The binder covers a mostly helical surface of chromosome partitioning protein ParA, where exposed hydrophobic side chains lie among lysine, arginine and other polar residues. It is a 93-residue minibinder that lays its first helix across this surface, with support from its second and third helices.

Target sequence: MFGFRKKAPENKGADEQEIDRQAESISEKITTLEQELANNPRAGETQKQLMLEYNRALSLFAKSRRFRQEIDPLFIKIDELRNTIRKSI

Starting binder sequence: SPNFSPEERNLLESIAVQLLAEIAIIVFLRAQGGKNAARIAEAEQRGKELVEKFRGQPELLEEAVRVAKEFAREEGIGSPAEVDEILERFLAN

A model of the two together, with the target as the first chain:
């Protein structure tokens, strides 16, 4: 009898729902900060805060099937912001 | 305890955030598996270049490293041991 041993239930759905909720929250924060930076492109505090949120997003999106596809655009955003910040320091 | 001017505080925080970005990238690429060696090396090199740029300001750099570790812990990026190891790579010759 193949597969006779019963698998333990996985709780992935609940954990991923929490990750997705956190990822949605971070995505909204990023949108707000990007709008603020568009209005004031040399706002150093906004640049720092945005980079922190990009770093959080990278870590969190890796854990979500729903948000995994947003990682490549995120790398582009990190690269562009890094270049901007490094020119001003 | 060293007193940093507001301008110096802003600078070291910018350094810390940039160090953290390279740490986060390396942690992410390591978790994906071994076919990312070139991209990991690029992130390491960016971290080393940032450290080298501020080599002449060792107190500022030391505080930026401390702040980067604190940011990583607060944001749950990597483990303390992994973050320390990556930062040691940036600080090495």
């Amino acid at each position: 009898m193949f597969g006779f041993r019963k698998k333990a239930p996985e709780n992935k759905g609940a954990d991923e729902q929490e990750i997705d909720r956190q990822a949605e929250s971070i995505s909204e924060k990023i949108t707000t900060l990007e709008q603020e930076l568009a209005n004031n492109p040399r706002a150093g505090e906004t640049q720092k805060q945005l980079m922190l949120e990009y770093n959080r997003a990278l870590s969190l999106f890796a854990k979500s099937r729903r948000f995994r596809q947003e990682i490549d655009p995120l790398f582009i955003k990190i690269d562009e912001l890094r270049n901007t910040i490094r020119k001003s320091i | 305890s060293p007193n940093f001017s507001p301008e110096e505080r802003n600078l070291l925080e910018s350094i810390a955030v940039q160090l953290l970005a390279e740490i986060a990238i390396i942690v992410f690429l390591r978790a994906q598996g071994g076919k990312n060696a070139a991209r990991i090396a690029e992130a390491e090199q960016r971290g080393k270049e940032l450290v080298e740029k501020f080599r002449g300001q060792p107190e500022l750099l030391e505080e930026a490293v401390r702040v980067a570790k604190e940011f990583a812990r607060e944001e749950g990026i990597g483990s303390p041991a992994e973050v320390d190891e990556i930062l040691e790579r940036f600080l090495a010759n």

All structures and binding effects here are computed predictions, with no experimental measurements behind them. Each mutant is compared with the baseline, the best design so far. Residues belong to the binder unless marked as ParA's or the target's.

The binder with V17L is predicted to underperform the baseline by a wide margin. On helix 1, either side chain rests against ParA K48, M51 and L52, but with leucine, A24 and I77 lose ParA N55, and F71 loses ParA L52. The larger residue probably wedges the surfaces apart.

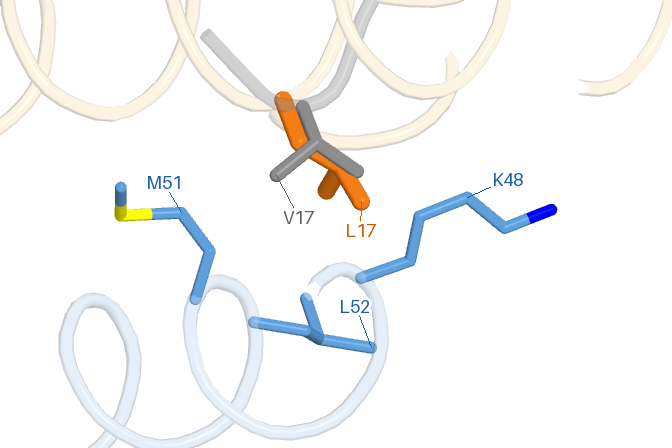
V17L beside ParA K48, M51 and L52, with the old side chain gray, the new one orange and target residues blue. In every panel, a dashed line is a polar contact in that particular model; a bond that most other predictions lack is treated as absent in the text.

In this binder, E22F sharply reduces predicted binding. The helix 1 glutamate forms a salt bridge with ParA R82, whereas phenylalanine only leans against it. Q18 and R46 find new contacts but lose their hydrogen bonds to ParA R86, so the added packing seems a poor exchange for polar pairing.

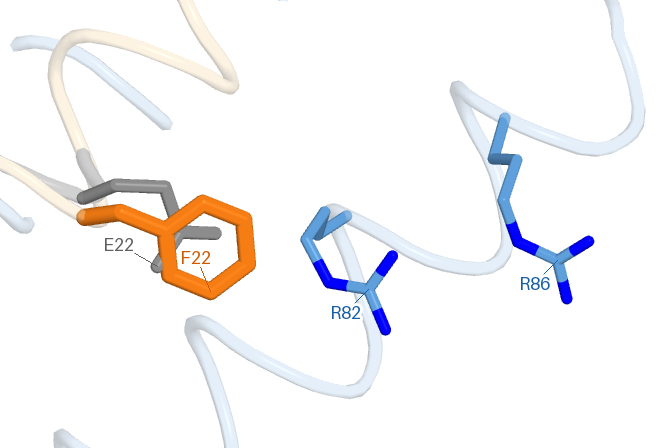
E22F with ParA R82 and R86.

Mutant V17A is modelled as strongly affinity-lowering. Alanine keeps ParA M51 and L52 and gains a backbone hydrogen bond to ParA N55, but both it and N10 lose hold of ParA K48. With larger and smaller residues both faring badly, this site appears sized for valine.

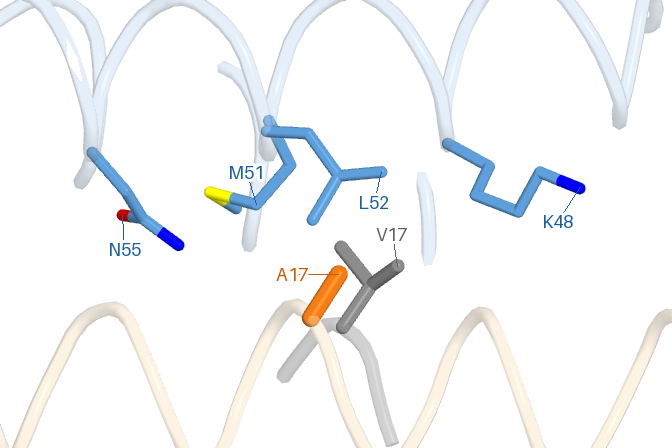
V17A with ParA K48, M51, L52 and N55.

For N10K, the computed verdict is detrimental. The helix 1 asparagine hydrogen-bonds to ParA K48, while lysine finds no lasting partner, plausibly because the positive charges repel. The bond from Q18 to ParA R86 also disappears.

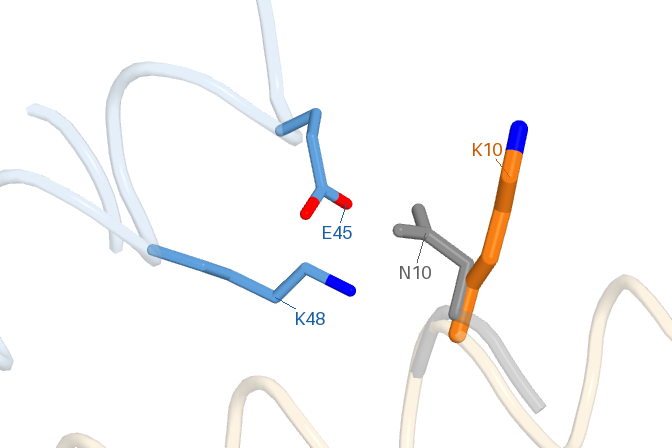
N10K with ParA E45 and K48.

K53V is expected to make the design bind ParA far worse. From helix 2, lysine donates a hydrogen bond to the backbone of ParA I89, which a valine side chain cannot do. V17, Q18 and A24 also lose contacts, suggesting that this bond helps seat the whole binder.

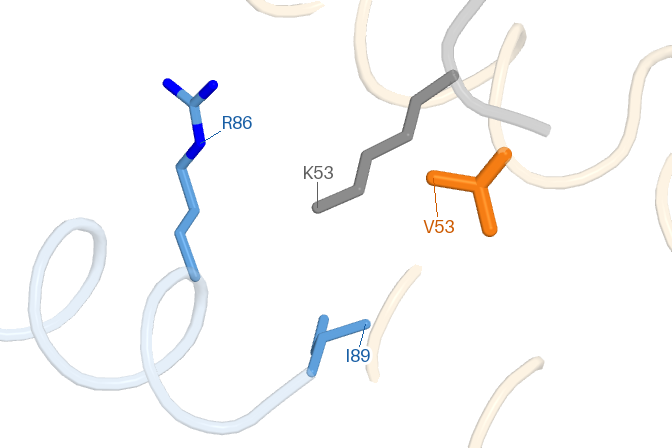
K53V with ParA R86 and I89.

The binder with R39W falls short of the baseline in predicted binding. This helix 2 arginine only grazes ParA F75, and tryptophan makes no stable contact. So small a difference in contacts does not explain the loss.

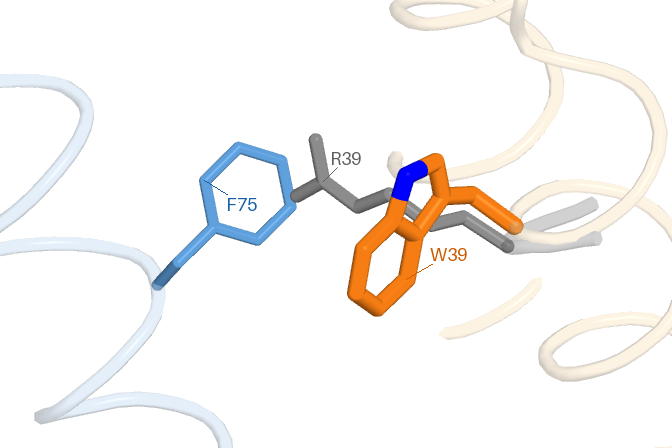
R39W with ParA F75.

F28Y boosts modelled binding and enters the baseline. Both rings, on helix 1, nestle among ParA L58, A62, I71 and F75. Elsewhere, V17 gains a backbone hydrogen bond to ParA N55, while A24 loses that residue and Q18 loses its bond to ParA R86. Tyrosine preserves the aromatic fit, but its hydroxyl has no evident partner, leaving the cause of the gain uncertain.

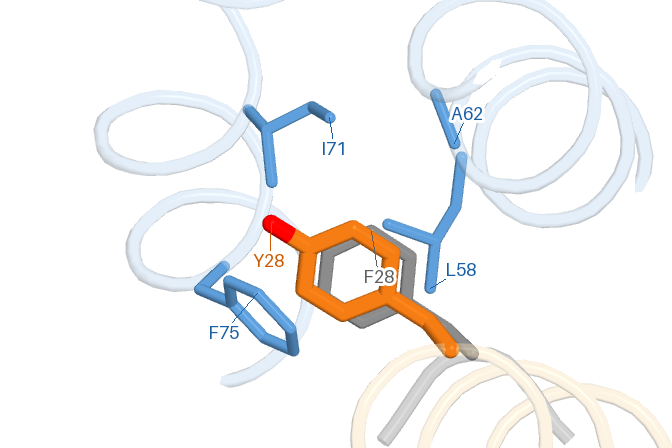
F28Y with ParA L58, A62, I71 and F75.

Mutant Q18Y is predicted to be affinity-enhancing and is carried forward. On helix 1, glutamine lies against ParA I85, whereas tyrosine lies against ParA R82 and R86. L50 also comes to rest on ParA R86 and I89, though V17's new hydrogen bond is lost. Aromatic rings often sit well against arginine, which may contribute here.

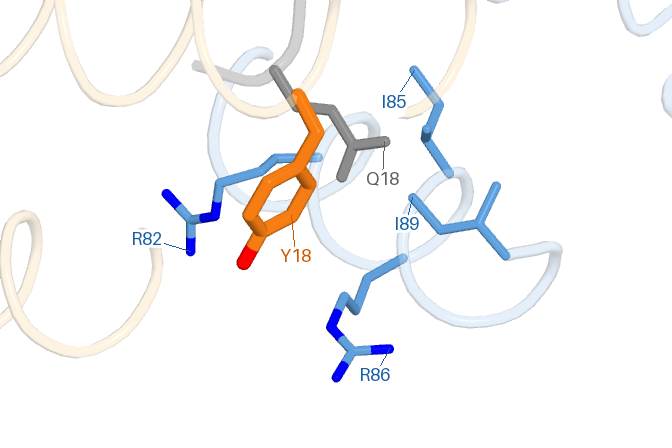
Q18Y with ParA R82, I85, R86 and I89.

The computed effect of E75R is inconsequential, so glutamate stays. Both helix 3 residues lie against ParA L52 and R56, and arginine adds a backbone hydrogen bond to the latter. Tolerance of the reversal suggests that charge matters little here.

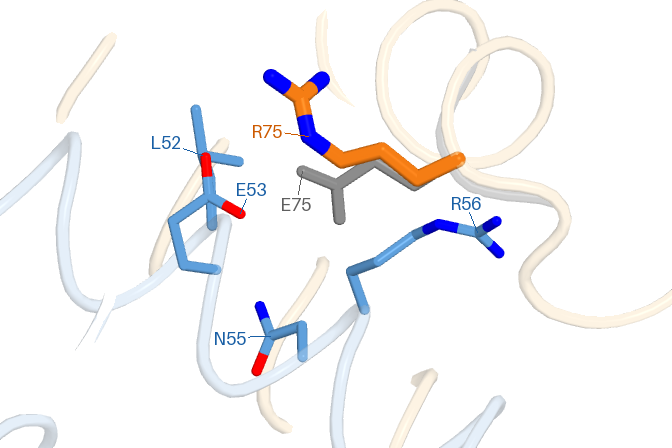
E75R with ParA L52, E53, N55 and R56.

With I77R, the design is expected to bind about as before, and the mutation is left out. This loop residue moves from ParA N55 to ParA L58, which Y28 gives up, while I25 gains ParA D79. The exchanges may simply cancel.

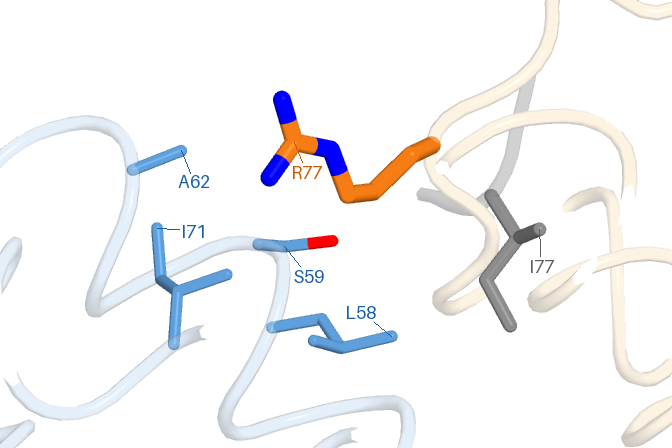
I77R with ParA L58, S59, A62 and I71, the old binder overlaid on the new pose.

The binder with A21T is predicted to outbind the baseline and replaces it. Alanine, on helix 1, touches only ParA M51. Threonine keeps that contact and also fits against ParA N55, hydrogen-bonding to it. Its methyl and hydroxyl groups seem well suited to a spot where nonpolar and polar surfaces meet. Farther off, S14 and I15 reach ParA I89, and R46 bonds to ParA N83.

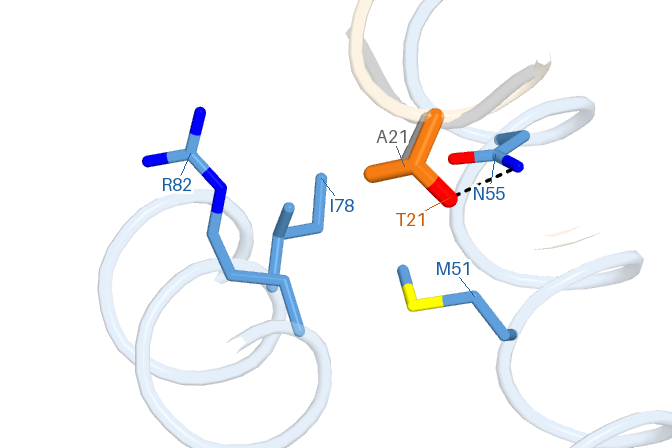
A21T with ParA M51, N55, I78 and R82.

In this binder, I25E hardly alters predicted binding, and isoleucine remains. Both helix 1 side chains contact ParA F75. Glutamate adds a salt bridge to ParA R82 but approaches the negative ParA D79, while T21 loses its packing against ParA N55 and R46 its bond to ParA N83. These costs probably offset the new bridge.

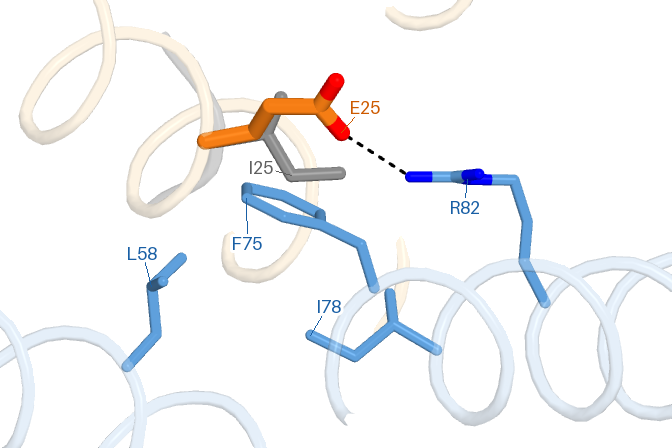
I25E with ParA L58, F75, I78 and R82.

Mutant L11I is modelled as affinity-preserving and is not adopted. Leucine on helix 1 sits against ParA I89; isoleucine merely brushes it, and I15 loses it too. Other contacts around that target residue may be enough.

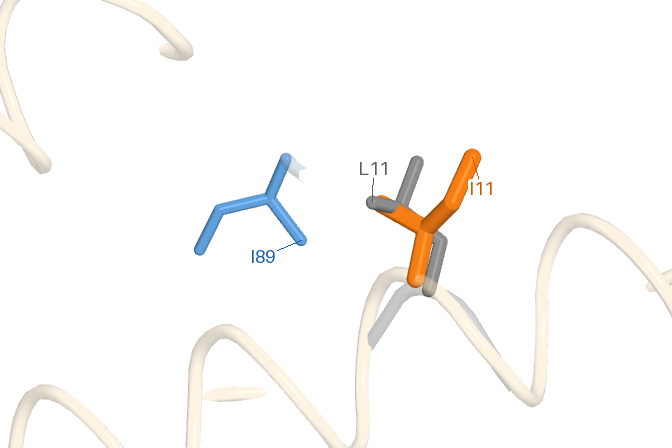
L11I with ParA I89.

For Y18E, the predicted verdict is neutral, so tyrosine stays. Glutamate trades ParA R82 and R86 for ParA I85, and S14, I15 and T21 lose some packing. The ring is therefore dispensable in this baseline. Perhaps a negative charge suits the nearby arginines better than neutral glutamine does, although glutamate forms no salt bridge.

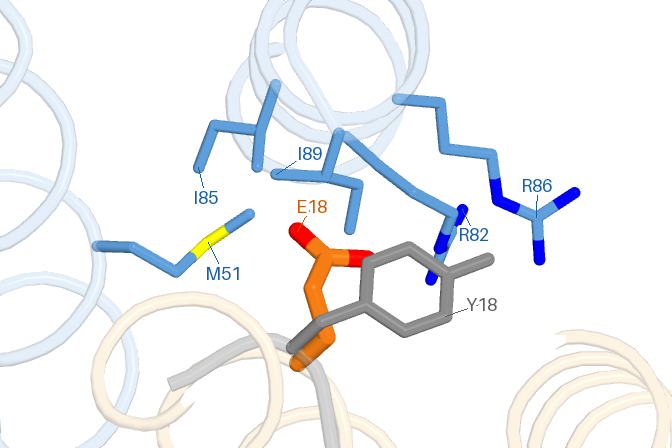
Y18E with ParA M51, R82, I85, R86 and I89.

R39V leaves expected binding much the same and is set aside. Arginine's glancing contact with ParA F75 vanishes, while T21, E22 and I25 settle against ParA R82. The earlier penalty may thus reflect tryptophan's bulk more than arginine's absence, though the baselines differ.

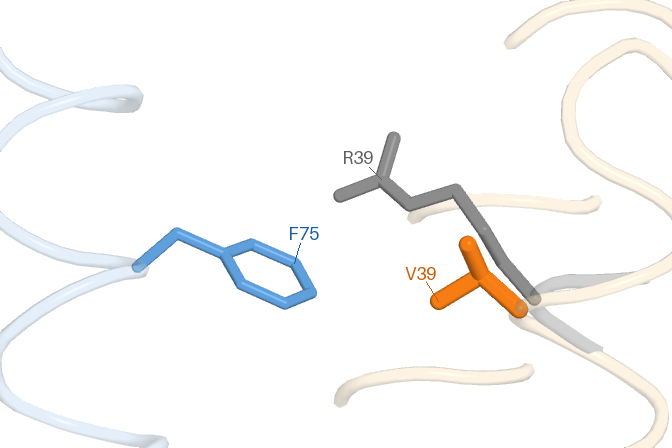
R39V with ParA F75.

The binder with F54V matches the baseline in predicted binding and does not displace it. Phenylalanine on helix 2 rests on ParA I89, which the shorter valine scarcely reaches. As with L11, this hydrophobic contact appears expendable.

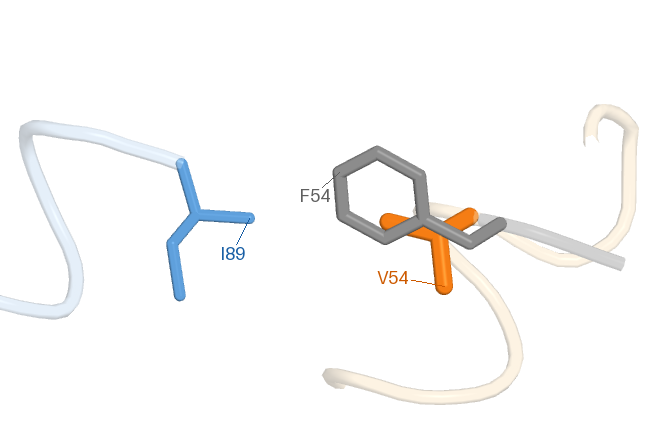
F54V with ParA I89.

E75R, now alongside T21, again makes no real difference to computed binding and is dropped. Either side chain lies against ParA L52 and R56, this time without the added backbone bond. The carbon stem common to both may be what serves this site.

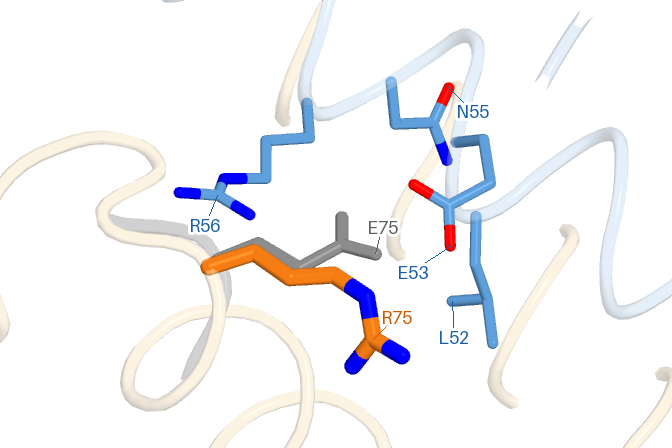
E75R in the T21 binder, with ParA L52, E53, N55 and R56.

Mutant F71V is predicted to preserve affinity, and the baseline stands. Replacing the helix 3 ring with valine nearly removes its contact with ParA L52, and E75 loses that residue as well. Helix 3 seems to contribute little through this patch.

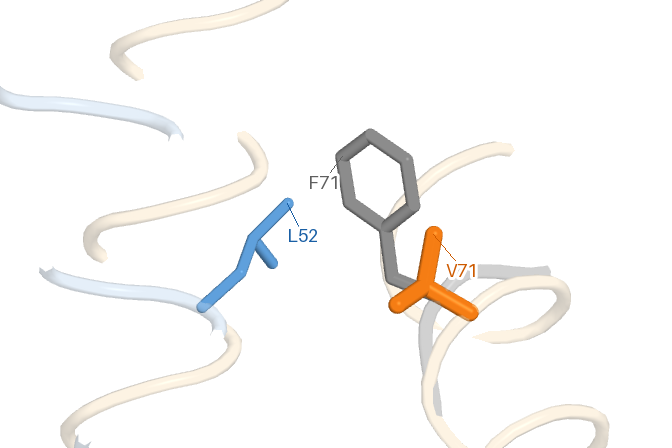
F71V with ParA L52.

The computed verdict on E13Q is inconsequential, so glutamate is retained. On helix 1, it forms a salt bridge with ParA K48 but sits near the negative ParA E45. Glutamine only skims both, plausibly removing an attraction and a repulsion together.

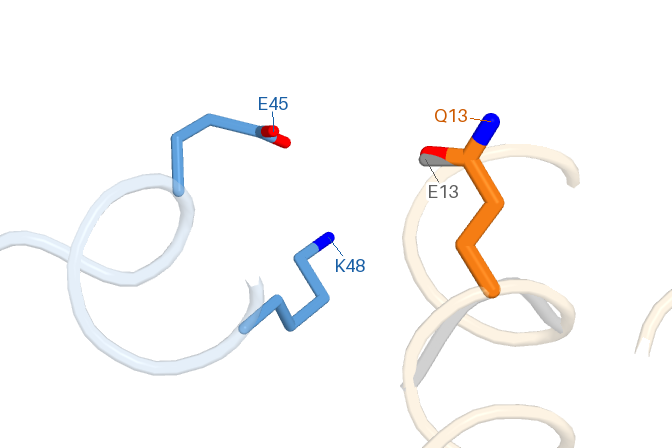
E13Q with ParA E45 and K48.

The best design combines F28Y, Q18Y and A21T. It is predicted to bind far better than the starting binder, and its interface is modelled with confidence.

Final binder sequence: SPNFSPEERNLLESIAVYLLTEIAIIVYLRAQGGKNAARIAEAEQRGKELVEKFRGQPELLEEAVRVAKEFAREEGIGSPAEVDEILERFLAN

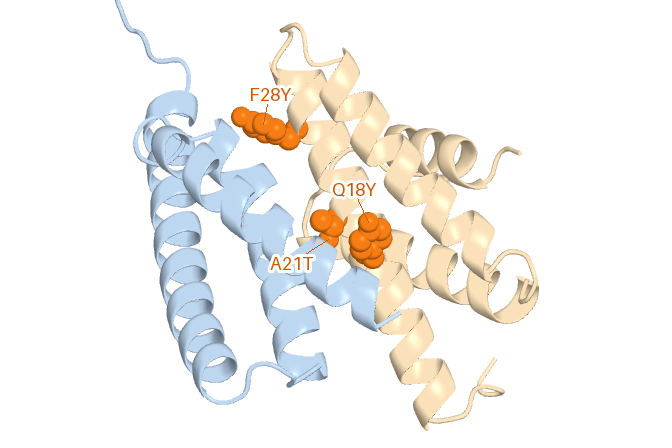
The final complex, with ParA pale blue, the binder pale orange and the side chains from Q18Y, A21T and F28Y as orange spheres.

Against this surface, the predictions favor an interface carried by helix 1. They prefer valine at 17 against ParA K48, M51 and L52, threonine at 21 to bond with ParA N55, and tyrosine at 28 on the hydrophobic patch around ParA L58 and F75. At 18, beside the target's arginines, they favor tyrosine, with glutamate doing about as well. They also favor keeping the polar links from N10 to ParA K48, from E22 to ParA R82, and from K53 to the backbone of ParA I89.

Positions 11, 13, 25, 54, 71, 75 and 77 each tolerate the substitution tried, so a visible contact is not always an important one. The predictions advise against resizing V17, placing lysine at 10 or tryptophan at 39, and exchanging the charged anchors at 22 and 53 for hydrophobic side chains.